# A nanobody against a GatB/YqeY domain-containing protein: questions at a greasy, charged helix face

How does a small protein grip a surface that is oily and charged at once? The site on this target, a GatB/YqeY domain-containing protein from Microgenomates group, sets that problem. Its helices offer nonpolar I55, I62, M81 and M85, with lysines K52, K56, K59 and K82 set among them. Nearby loops add M88, P89, E90 and Q91. A binder must cover the oily parts without stranding the charges.

The binder is a nanobody, which reaches its target mainly through three loops, CDR1 to CDR3. Residues are numbered sequentially along each chain. Structures and outcomes here are all computed, not measured; the binding effects are plausible, but remain predictions.

Target sequence: MLIEKVRTDLYQATKARDLPRVRALRMLISSLEYLEKRGSQVTTEDEMAAVKLEIKKRKEAIEAFGQVGEQERVKDEEDEMKVLMEYMPEQVGEDEVRKVVKEVVGEAGEGVNKGMVIGKVIGKIGKEKVDGNLVARIVNELVK

Starting binder sequence: EVQLVESGGGLVQAGGSLRLSCVASGISVGLYYVAWYRQPPGNERDWVATITLVRIKYADSVKGRFTVSRDNAKNTLYLQMNSLEPEDTATYYCWDYFNDIWGQGTLVTVSS

Computed backbone of the complex, before any changes:
């Protein structure tokens, strides 16, 4: 889970005395802990939305401080935003989709269902990283 | 109102180079997460490259040939495309993650 990784990273940032990282990760942990308190199962989508929201807050602060000439505060917000950007999802294109489709098909063997392959590929990559239509096309090309 | 406009596309011979631009307007703070995608004729949009504040990442098919860069003063992103191949023929789009907007695209045609 993302919160476990962030807790570990905060511990390491504290030991390293990386103050911008400590400040950023404390804010992110607070948001993630709030999600856990709601009592429903926290999804990857919920975690990514929390990261995105924290970054948007830094963007808004940068604009506000910049308009009033508070350049040291702008710098602080930028440093924190850079830390949070490390947790953003990465996009995936056709080359990687082809690799994953071949792996899934190879593991499944003959007679594999196209829908099952599509689902497994999206599950391995993460649905926030890849276009489902692209996955479906590549599966149709590689699975008869 | 945030808008992205790509430019710089055109017809080029295989082995040639082009530089694409993506100009943003209506943004008060810079571009922090932008990706380039391309759509070959008759196919889906496919990811090409991403540039964030902390990372640049490329699709395997363009590594070593394409370079992204950013000019924050102009709110402009660039895609430098070298050693172009016919399979690079596509409409190229820029996409801004935080505003979830796409440009209109710029056509690149690479002839053999």
């Amino acid at each position: 889970m993302l919160i476990e990784k962030v807790r570990t990273d905060l511990y390491q940032a504290t030991k390293a005395r990386d103050l911008p990282r400590v400040r950023a990760l404390r804010m992110l942990i607070s948001s993630l802990e709030y999600l856990e308190k709601r009592g429903s199962q926290v999804t990857t989508e919920d975690e990514m939305a929390a990261v995105k929201l924290e970054i948007k807050k830094r963007k808004e602060a940068i604009e506000a401080f910049g308009q009033v000439g508070e350049q040291e505060r702008v710098k602080d917000e930028e440093d924190e935003m850079k830390v949070l950007m490390e947790y953003m999802p990465e996009q995936v294109g056709e080359d990687e989709v082809r690799k994953v489709v071949k792996e899934v098909v190879g593991e499944a063997g003959e007679g594999v269902n196209k829908g099952m392959v599509i689902g497994k590929v999206i599950g391995k990559i993460g649905k926030e990283k890849v276009d489902g239509n692209l996955v479906a096309r590549i599966v149709n090309e590689l699975v008869k | 109102e945030v808008q992205l406009v790509e430019s710089g596309g055109g017809l080029v011979q295989a082995g040639g180079s082009l530089r694409l631009s993506c100009v943003a307007s209506g943004i008060s703070v810079g571009l922090y997460y932008v990706a380039w995608y391309r759509q070959p004729p008759g196919n889906e949009r496919d990811w090409v490259a991403t540039i964030t504040l902390v990372r640049i990442k490329y699709a395997d098919s363009v590594k070593g040939r394409f370079t992204v860069s950013r000019d924050n003063a102009k709110n402009t992103l660039y895609l430098q495309m070298n050693s172009l191949e016919p399979e690079d023929t596509a409409t190229y789009y820029c996409w801004d993650y935080f505003n979830d907007i796409w440009g209109q695209g710029t056509l690149v045609t690479v002839s053999s």

## Trial 1: S28F/Y33T/A59Q

What happens when CDR1 takes F at 28 and T at 33, while the end of CDR2 takes Q at 59?

Result: the trio is predicted to diminish binding greatly, so the start remains the best design so far. There, S28 hydrogen-bonds to target E63, Y33 covers M85 and M88 and bonds to the backbone of P89, and A59 lies near D95. The variant has no dependable modelled pose, and the contacts don't show which swap matters most.

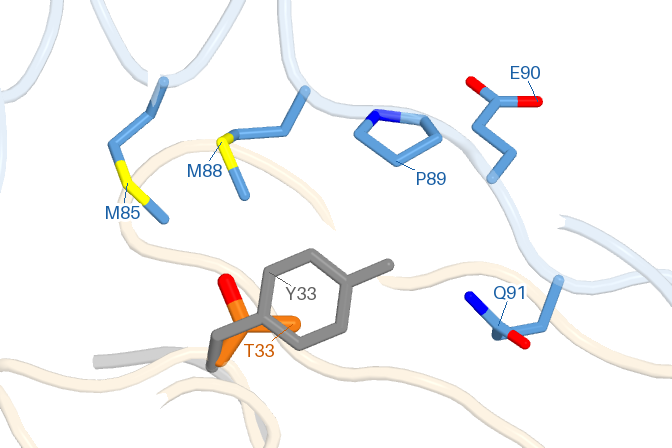
Y33T in orange over the old side chain in gray, laid onto the earlier design's pose, with target M85, M88, P89, E90 and Q91 in blue. These views use one predicted model apiece and draw its polar contacts as dashes; the discussion ignores those that don't recur across predictions.

## Trial 2: L53M/V54I

Both positions sit mid-CDR2, facing M85 and K82. What do two different nonpolar side chains do there?

Result: the modelled interface improves, and both swaps are carried forward. L53 touches M81, K82 and M85; M53 keeps all three and adds E78. V54 touches K82 and M85; I54 keeps both and adds E86. The likely reason is size: longer nonpolar side chains cover more of this helix.

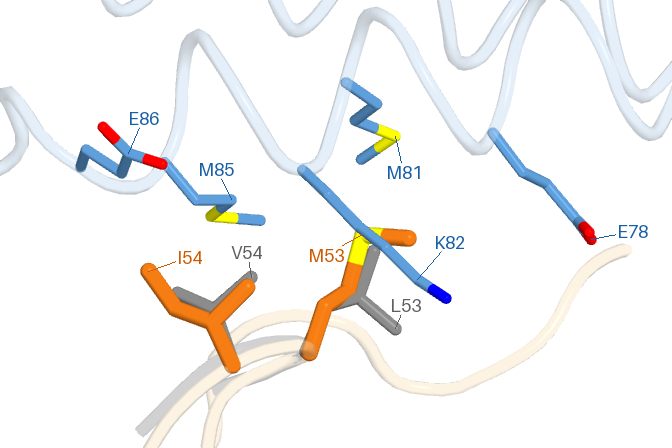
L53M and V54I beside target E78, M81, K82, M85 and E86.

## Trial 3: Y32D/Y33A/T52N

Now CDR1 exchanges two tyrosines for D and A, and CDR2 exchanges T52 for N. How does the site respond?

Result: the trio is predicted to boost binding, and it joins the best design so far. Y32 had rested on K59 and M81; D32 forms a salt bridge with K59. Y33 gives up its contacts with M88, P89 and Q91, leaving A33 only near M88. N52 now meets M85, and L31 gains I62, though S28 and V29 lose E63. Opposite charges at D32 and K59 may help, but no swap is isolated.

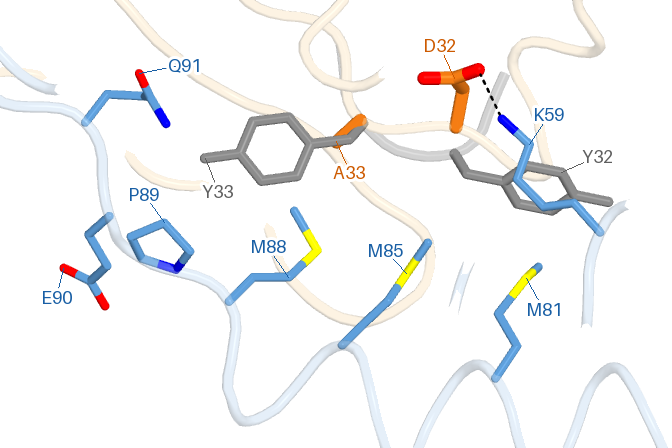
Y32D and Y33A near target K59, M81, M85, M88, P89, E90 and Q91.

## Trial 4: N52Y/A59R/Y97F

Two swaps fall in CDR2 and one in CDR3, where Y97 loses only its hydroxyl. What does the combination do?

Result: predicted binding drops severely, and the best design so far stands. Before, N52 touches M85, A59 lies near D95, and Y97 covers K52, M88 and P89. None of the replacements can be placed with confidence. Perhaps Y52 is too large for the spot beside M85, but the trial cannot separate it from its partners.

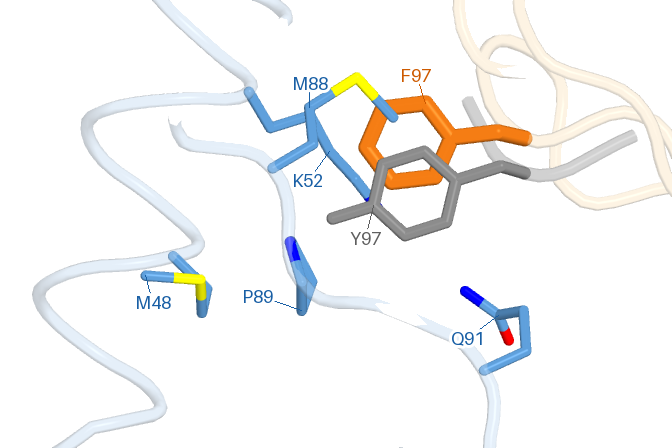
Y97F laid onto the earlier design's pose, with target M48, K52, M88, P89 and Q91.

## Trial 5: M53Y/I54W/F98E

What if CDR2 carries two large aromatics while CDR3 exchanges an aromatic for an acid?

Result: the modelled interface deteriorates drastically, and nothing is carried forward. M53 and I54 had lined the helix from E78 to E86, while F98 touched K52, I55, K56, M85 and M88. The new contacts are unresolved. Charged E98 probably suits nonpolar I55, M85 and M88 poorly, even with lysines close by.

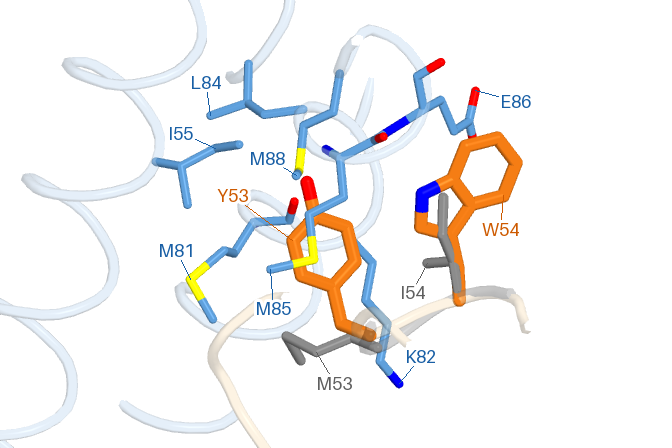
M53Y and I54W laid onto the earlier design's pose, with target I55, M81, K82, L84, M85, E86 and M88.

## Trial 6: L31F/R55G/Y97F

Here Y97F returns, now with a larger nonpolar side chain in CDR1 and a glycine in CDR2. Does the company matter?

Result: the trio is predicted to diminish binding, and the best design so far stays. Yet F31 keeps I62 and gains E78, M81 and a backbone hydrogen bond to K59, while F97 keeps its old contacts and adds M48 and a backbone bond to K52. Only G55 loses out: R55 had bonded to the backbone of M85. That loss may contribute, but the contacts alone don't explain the result.

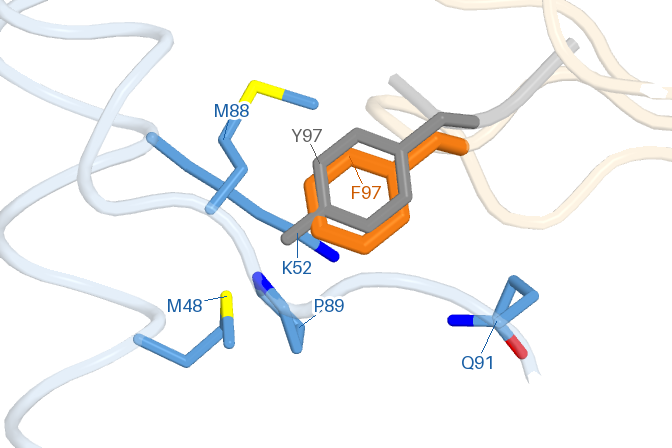
Y97F beside target M48, K52, M88, P89 and Q91.

## Trial 7: D32Q/I54Y/F98L

What follows when CDR1 loses an acid, CDR2 gains an aromatic and CDR3 exchanges F for L?

Result: a large predicted loss of binding, so all three are dropped. D32 had paired with K59, I54 had touched K82, M85 and E86, and F98 had covered I55 and its neighbors. The variant's pose is unreliable. Q32 is uncharged, so it cannot keep the salt bridge, a plausible part of the loss.

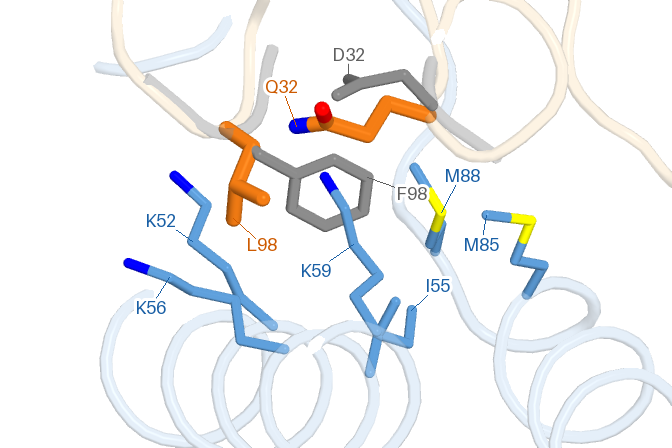
F98L and D32Q laid onto the earlier design's pose, with target K52, I55, K56, K59, M85 and M88.

## Trial 8: V29I/F98L/N99T

F98L appears again, this time with V29I in CDR1 and N99T in CDR3. What changes with the new partners?

Result: the modelled interface improves, and all three swaps enter the best design so far. L98 gives up K52, M85 and M88 but keeps I55 and K56, adding a backbone hydrogen bond to K56. Positions 29 and 99 have no steady contact before or after. Elsewhere, S28 gains a backbone bond to K59, A33 meets M88, and T50 meets Q91. L98 is still nonpolar, which probably suits I55, but the gain belongs to the set.

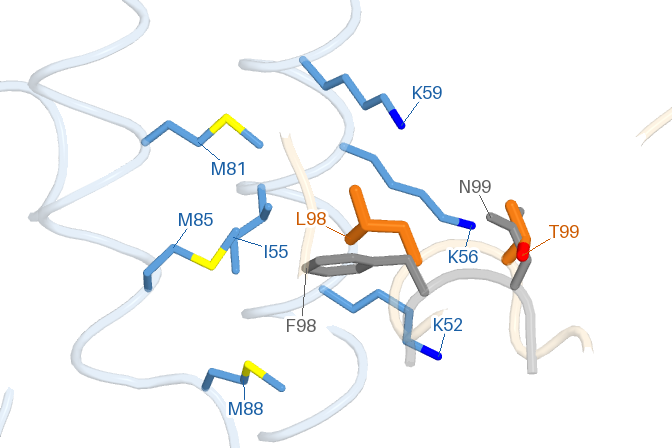
F98L and N99T near target K52, I55, K56, K59, M81, M85 and M88.

## Trial 9: I27L/T50V/R55V

What does the site make of three nonpolar replacements, one in CDR1 and two in CDR2?

Result: binding is predicted to weaken greatly, and the best design so far is unchanged. I27 lies near K59, T50 touches and hydrogen-bonds to Q91, and R55 skirts M85 and E86. No trustworthy arrangement emerges for the replacements. V50 has no hydroxyl with which to bond to Q91, one likely cost among three swaps.

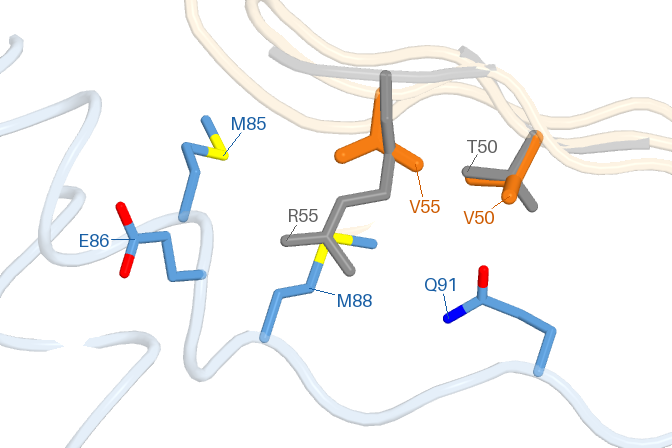
R55V and T50V laid onto the earlier design's pose, with target M85, E86, M88 and Q91.

## Trial 10: S28W/L31W/Y97W

Tryptophan is the largest side chain. What if two enter CDR1 and one enters CDR3?

Result: the modelled interface deteriorates severely, and the trio is set aside. S28 had made a backbone bond to K59, L31 had touched K59 and I62, and Y97 had covered K52, M88 and P89. Where the tryptophans would settle is unclear. So much added bulk may not fit, though no single W is shown to be at fault.

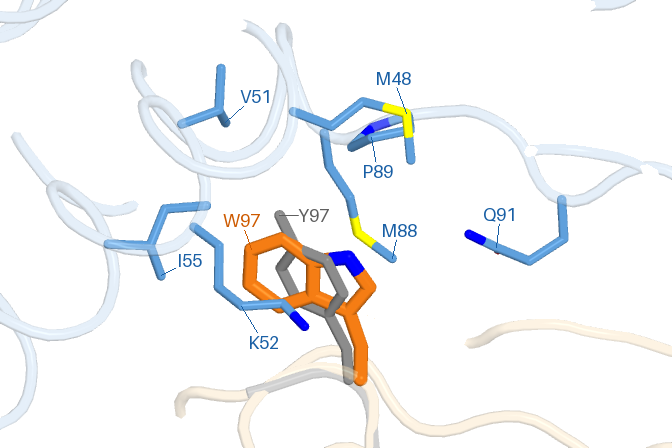
Y97W laid onto the earlier design's pose, with target M48, V51, K52, I55, M88, P89 and Q91.

## Trial 11: N52W/Y97V

One swap enlarges a CDR2 side chain; the other shrinks one in CDR3. How does the pair fare?

Result: a steep fall in predicted binding, with neither swap kept. N52 had met M85, and Y97 had covered K52, M88 and P89 while its backbone bonded to K52. The variant's contacts cannot be read reliably. V97 is smaller and not aromatic, so it probably covers M88 and P89 less well, but W52 may also contribute.

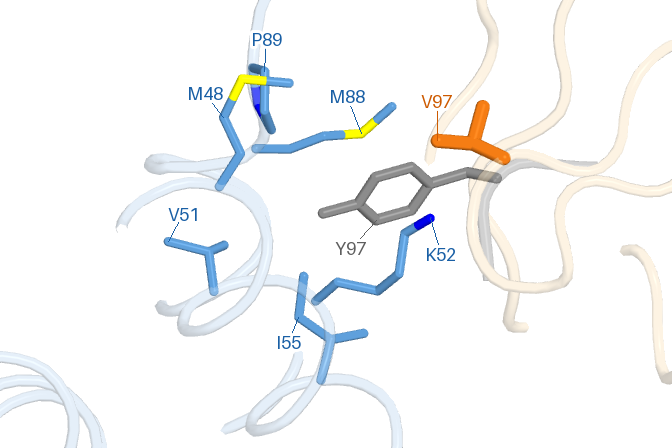
Y97V laid onto the earlier design's pose, with target M48, V51, K52, I55, M88 and P89.

## Trial 12: I27R/D32F/I54S

What if CDR1 gains a positive charge and loses a negative one, while CDR2 trades I for small, polar S?

Result: the combination is predicted to diminish binding heavily, and the best design so far holds. I27 lies near K59, D32 pairs with K59, and I54 touches K82, M85 and E86. The model settles on no clear pose. R27 would bring like charge toward K59 just as D32's balancing charge disappears, a likely penalty.

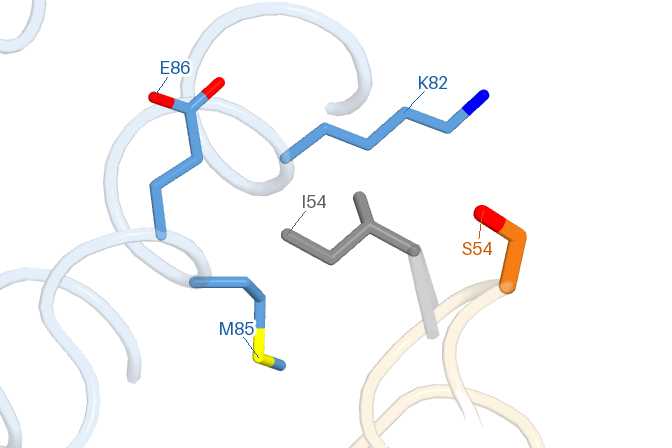
I54S laid onto the earlier design's pose, with target K82, M85 and E86.

## Trial 13: S28V/L31D

Two CDR1 swaps: a polar residue turns nonpolar, and a nonpolar one turns acidic. What is the effect?

Result: the modelled interface worsens by a wide margin, and both are discarded. S28 had bonded to K59 through its backbone, and L31 had touched K59 and I62. Neither new contact is defined. D31 might attract K59, but its charge probably suits I62 badly; V28's share is unknown.

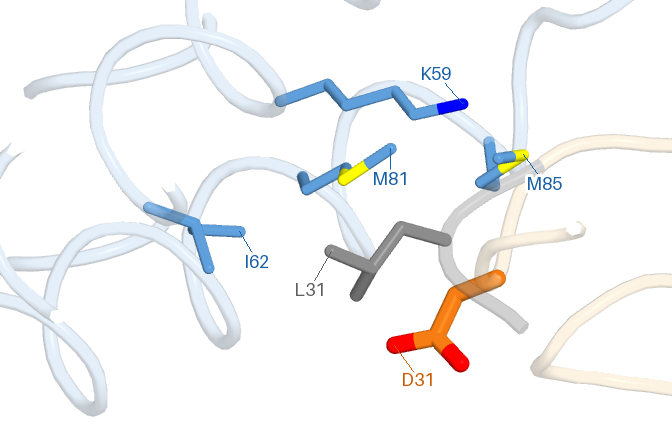
L31D laid onto the earlier design's pose, with target K59, I62, M81 and M85.

## Trial 14: T50G/I54V/R55Q

Three neighboring CDR2 positions change, two of them to smaller side chains. What happens?

Result: binding is predicted to diminish, and the best design so far stays in place. G50 loses T50's contact and hydrogen bond with Q91, although Y37 gains a bond there. V54 keeps K82 but loses M85 and E86. Q55 has no steady contact, where R55 had only a marginal one. The smaller side chains at 50 and 54 probably leave the surface less covered.

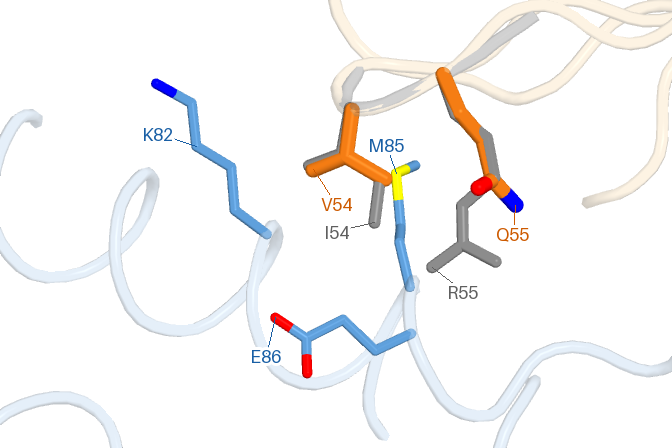
I54V and R55Q near target K82, M85 and E86.

## Trial 15: D32E/W95A/D100L

Here D32 keeps its charge but grows longer, while CDR3 loses an aromatic and an acid. Does the interface hold?

Result: no, predicted binding declines sharply, and nothing carries forward. D32 had paired with K59, W95 had rested on Q91, and D100 lay near K52. The new positions are too uncertain to interpret. A95 is far smaller than W95 and likely leaves Q91 exposed, but the verdict on E32 alone stays open.

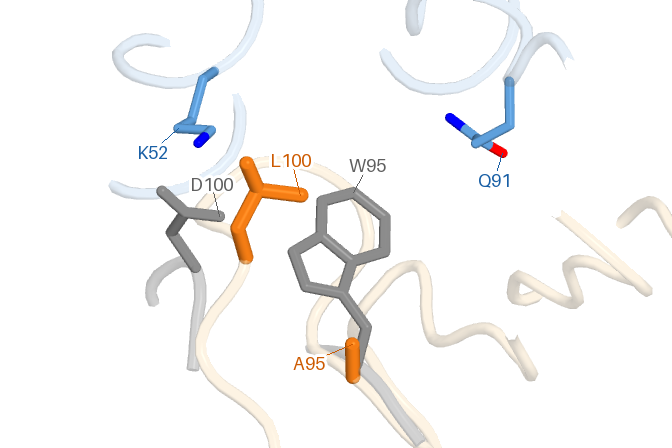
D100L and W95A laid onto the earlier design's pose, with target K52 and Q91.

## Trial 16: S28R/T50V/N52Y

What if CDR1 gains a positive charge while CDR2 takes V at 50 and Y at 52?

Result: the modelled interface deteriorates greatly, and the best design so far remains. S28 bonds to K59 through its backbone, T50 bonds to Q91, and N52 touches M85. The variant yields no firm placement. R28 would probably be repelled by K59, though the CDR2 swaps may matter as much.

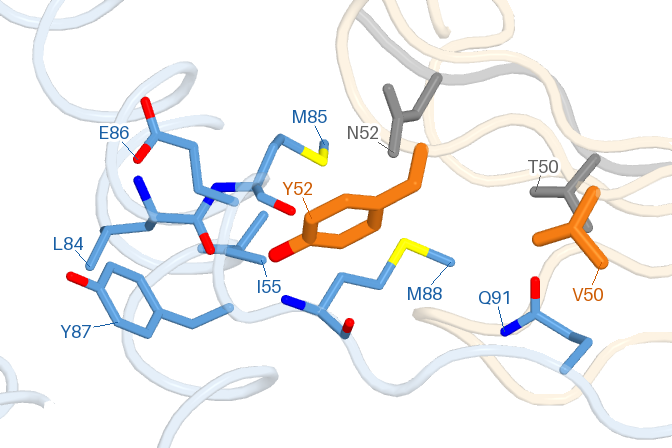
N52Y and T50V laid onto the earlier design's pose, with target I55, L84, M85, E86, Y87, M88 and Q91.

## Trial 17: L31Q/T50Y/N52R

How does the site take a polar side chain at 31 and two much larger ones at 50 and 52?

Result: a large predicted drop in binding, so the trio is left behind. L31 had touched K59 and I62, T50 had met Q91, and N52 had met M85. The modelled pose is not dependable. Polar Q31 is probably a poorer partner for I62, but this trial cannot rank the three swaps.

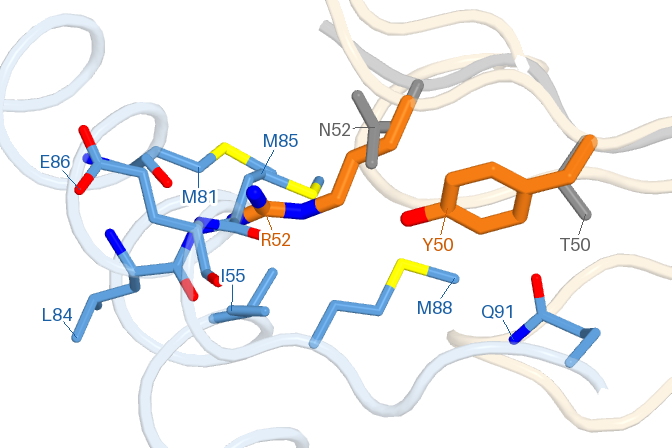
T50Y and N52R laid onto the earlier design's pose, with target I55, M81, L84, M85, E86, M88 and Q91.

## Trial 18: L31G/I54F

What if CDR1 gives up a side chain altogether while CDR2 takes a larger, aromatic one?

Result: the pair is predicted to diminish binding severely, and neither swap is kept. L31 had touched K59 and I62, while I54 had covered K82, M85 and E86. The replacements have no well-defined contacts. G31 has no side chain to cover I62, a likely loss; F54's part is not isolated.

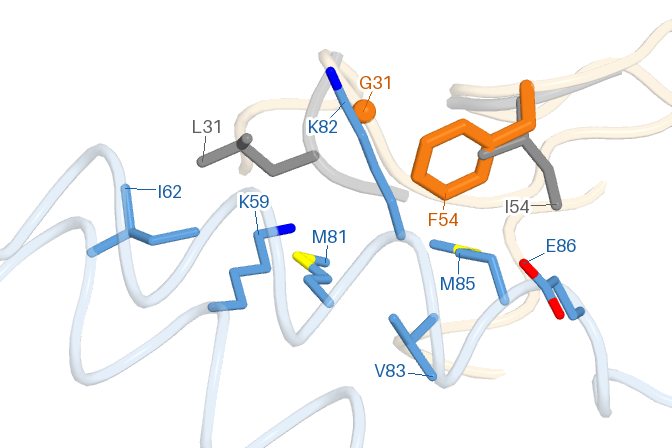
I54F and L31G laid onto the earlier design's pose, with target K59, I62, M81, K82, V83, M85 and E86.

## The overall best design

The design from trial 8 is the overall best, with a confident modelled interface and predicted binding far better than the start's. It carries V29I, Y32D, Y33A, T52N, L53M, V54I, F98L and N99T.

Final binder sequence: EVQLVESGGGLVQAGGSLRLSCVASGISIGLDAVAWYRQPPGNERDWVATINMIRIKYADSVKGRFTVSRDNAKNTLYLQMNSLEPEDTATYYCWDYLTDIWGQGTLVTVSS

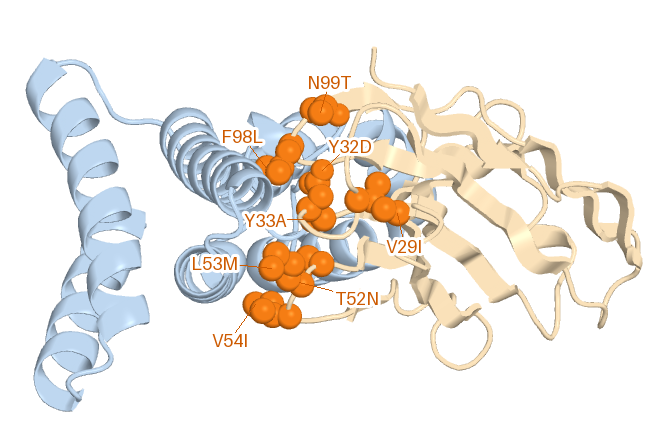
The whole final complex, with the target pale blue, the binder pale orange and the side chains that differ from the start shown as orange spheres.

## What this target wants from a binder

The predictions favor a nonpolar CDR2 center: M53 and I54 against M81, K82 and M85. At 54, V, S, F, Y and W all appear in losing sets, as does Y at 53. In CDR1, they favor L31 near I62 and an acid at 32 facing K59. F, W, D, Q and G at 31 all accompany losses, as do Q, F and E at 32, but always with other swaps. A33 is accepted in a winning set, so a large aromatic is not required there.

In CDR3, Y97 covers K52, M88 and P89, and no set replacing it wins; F97 can keep those contacts, so its own effect stays uncertain. L98 suits I55 and K56 in one set and fails in another, so its partners matter. W95 is best kept over Q91, on the evidence of one mixed trial. T50 also meets Q91, and sets with V, G or Y there lose. N52 beside M85 is favored over Y, W or R, again without isolation.

Around the edge, E44 pairs with R137, K57 with E90 and D60 with K99. These framework and CDR2 contacts are never varied, so keeping them is sensible but untested. The patterns to avoid are added positive charge near K59, acids against the oily patch, and several bulky swaps at once.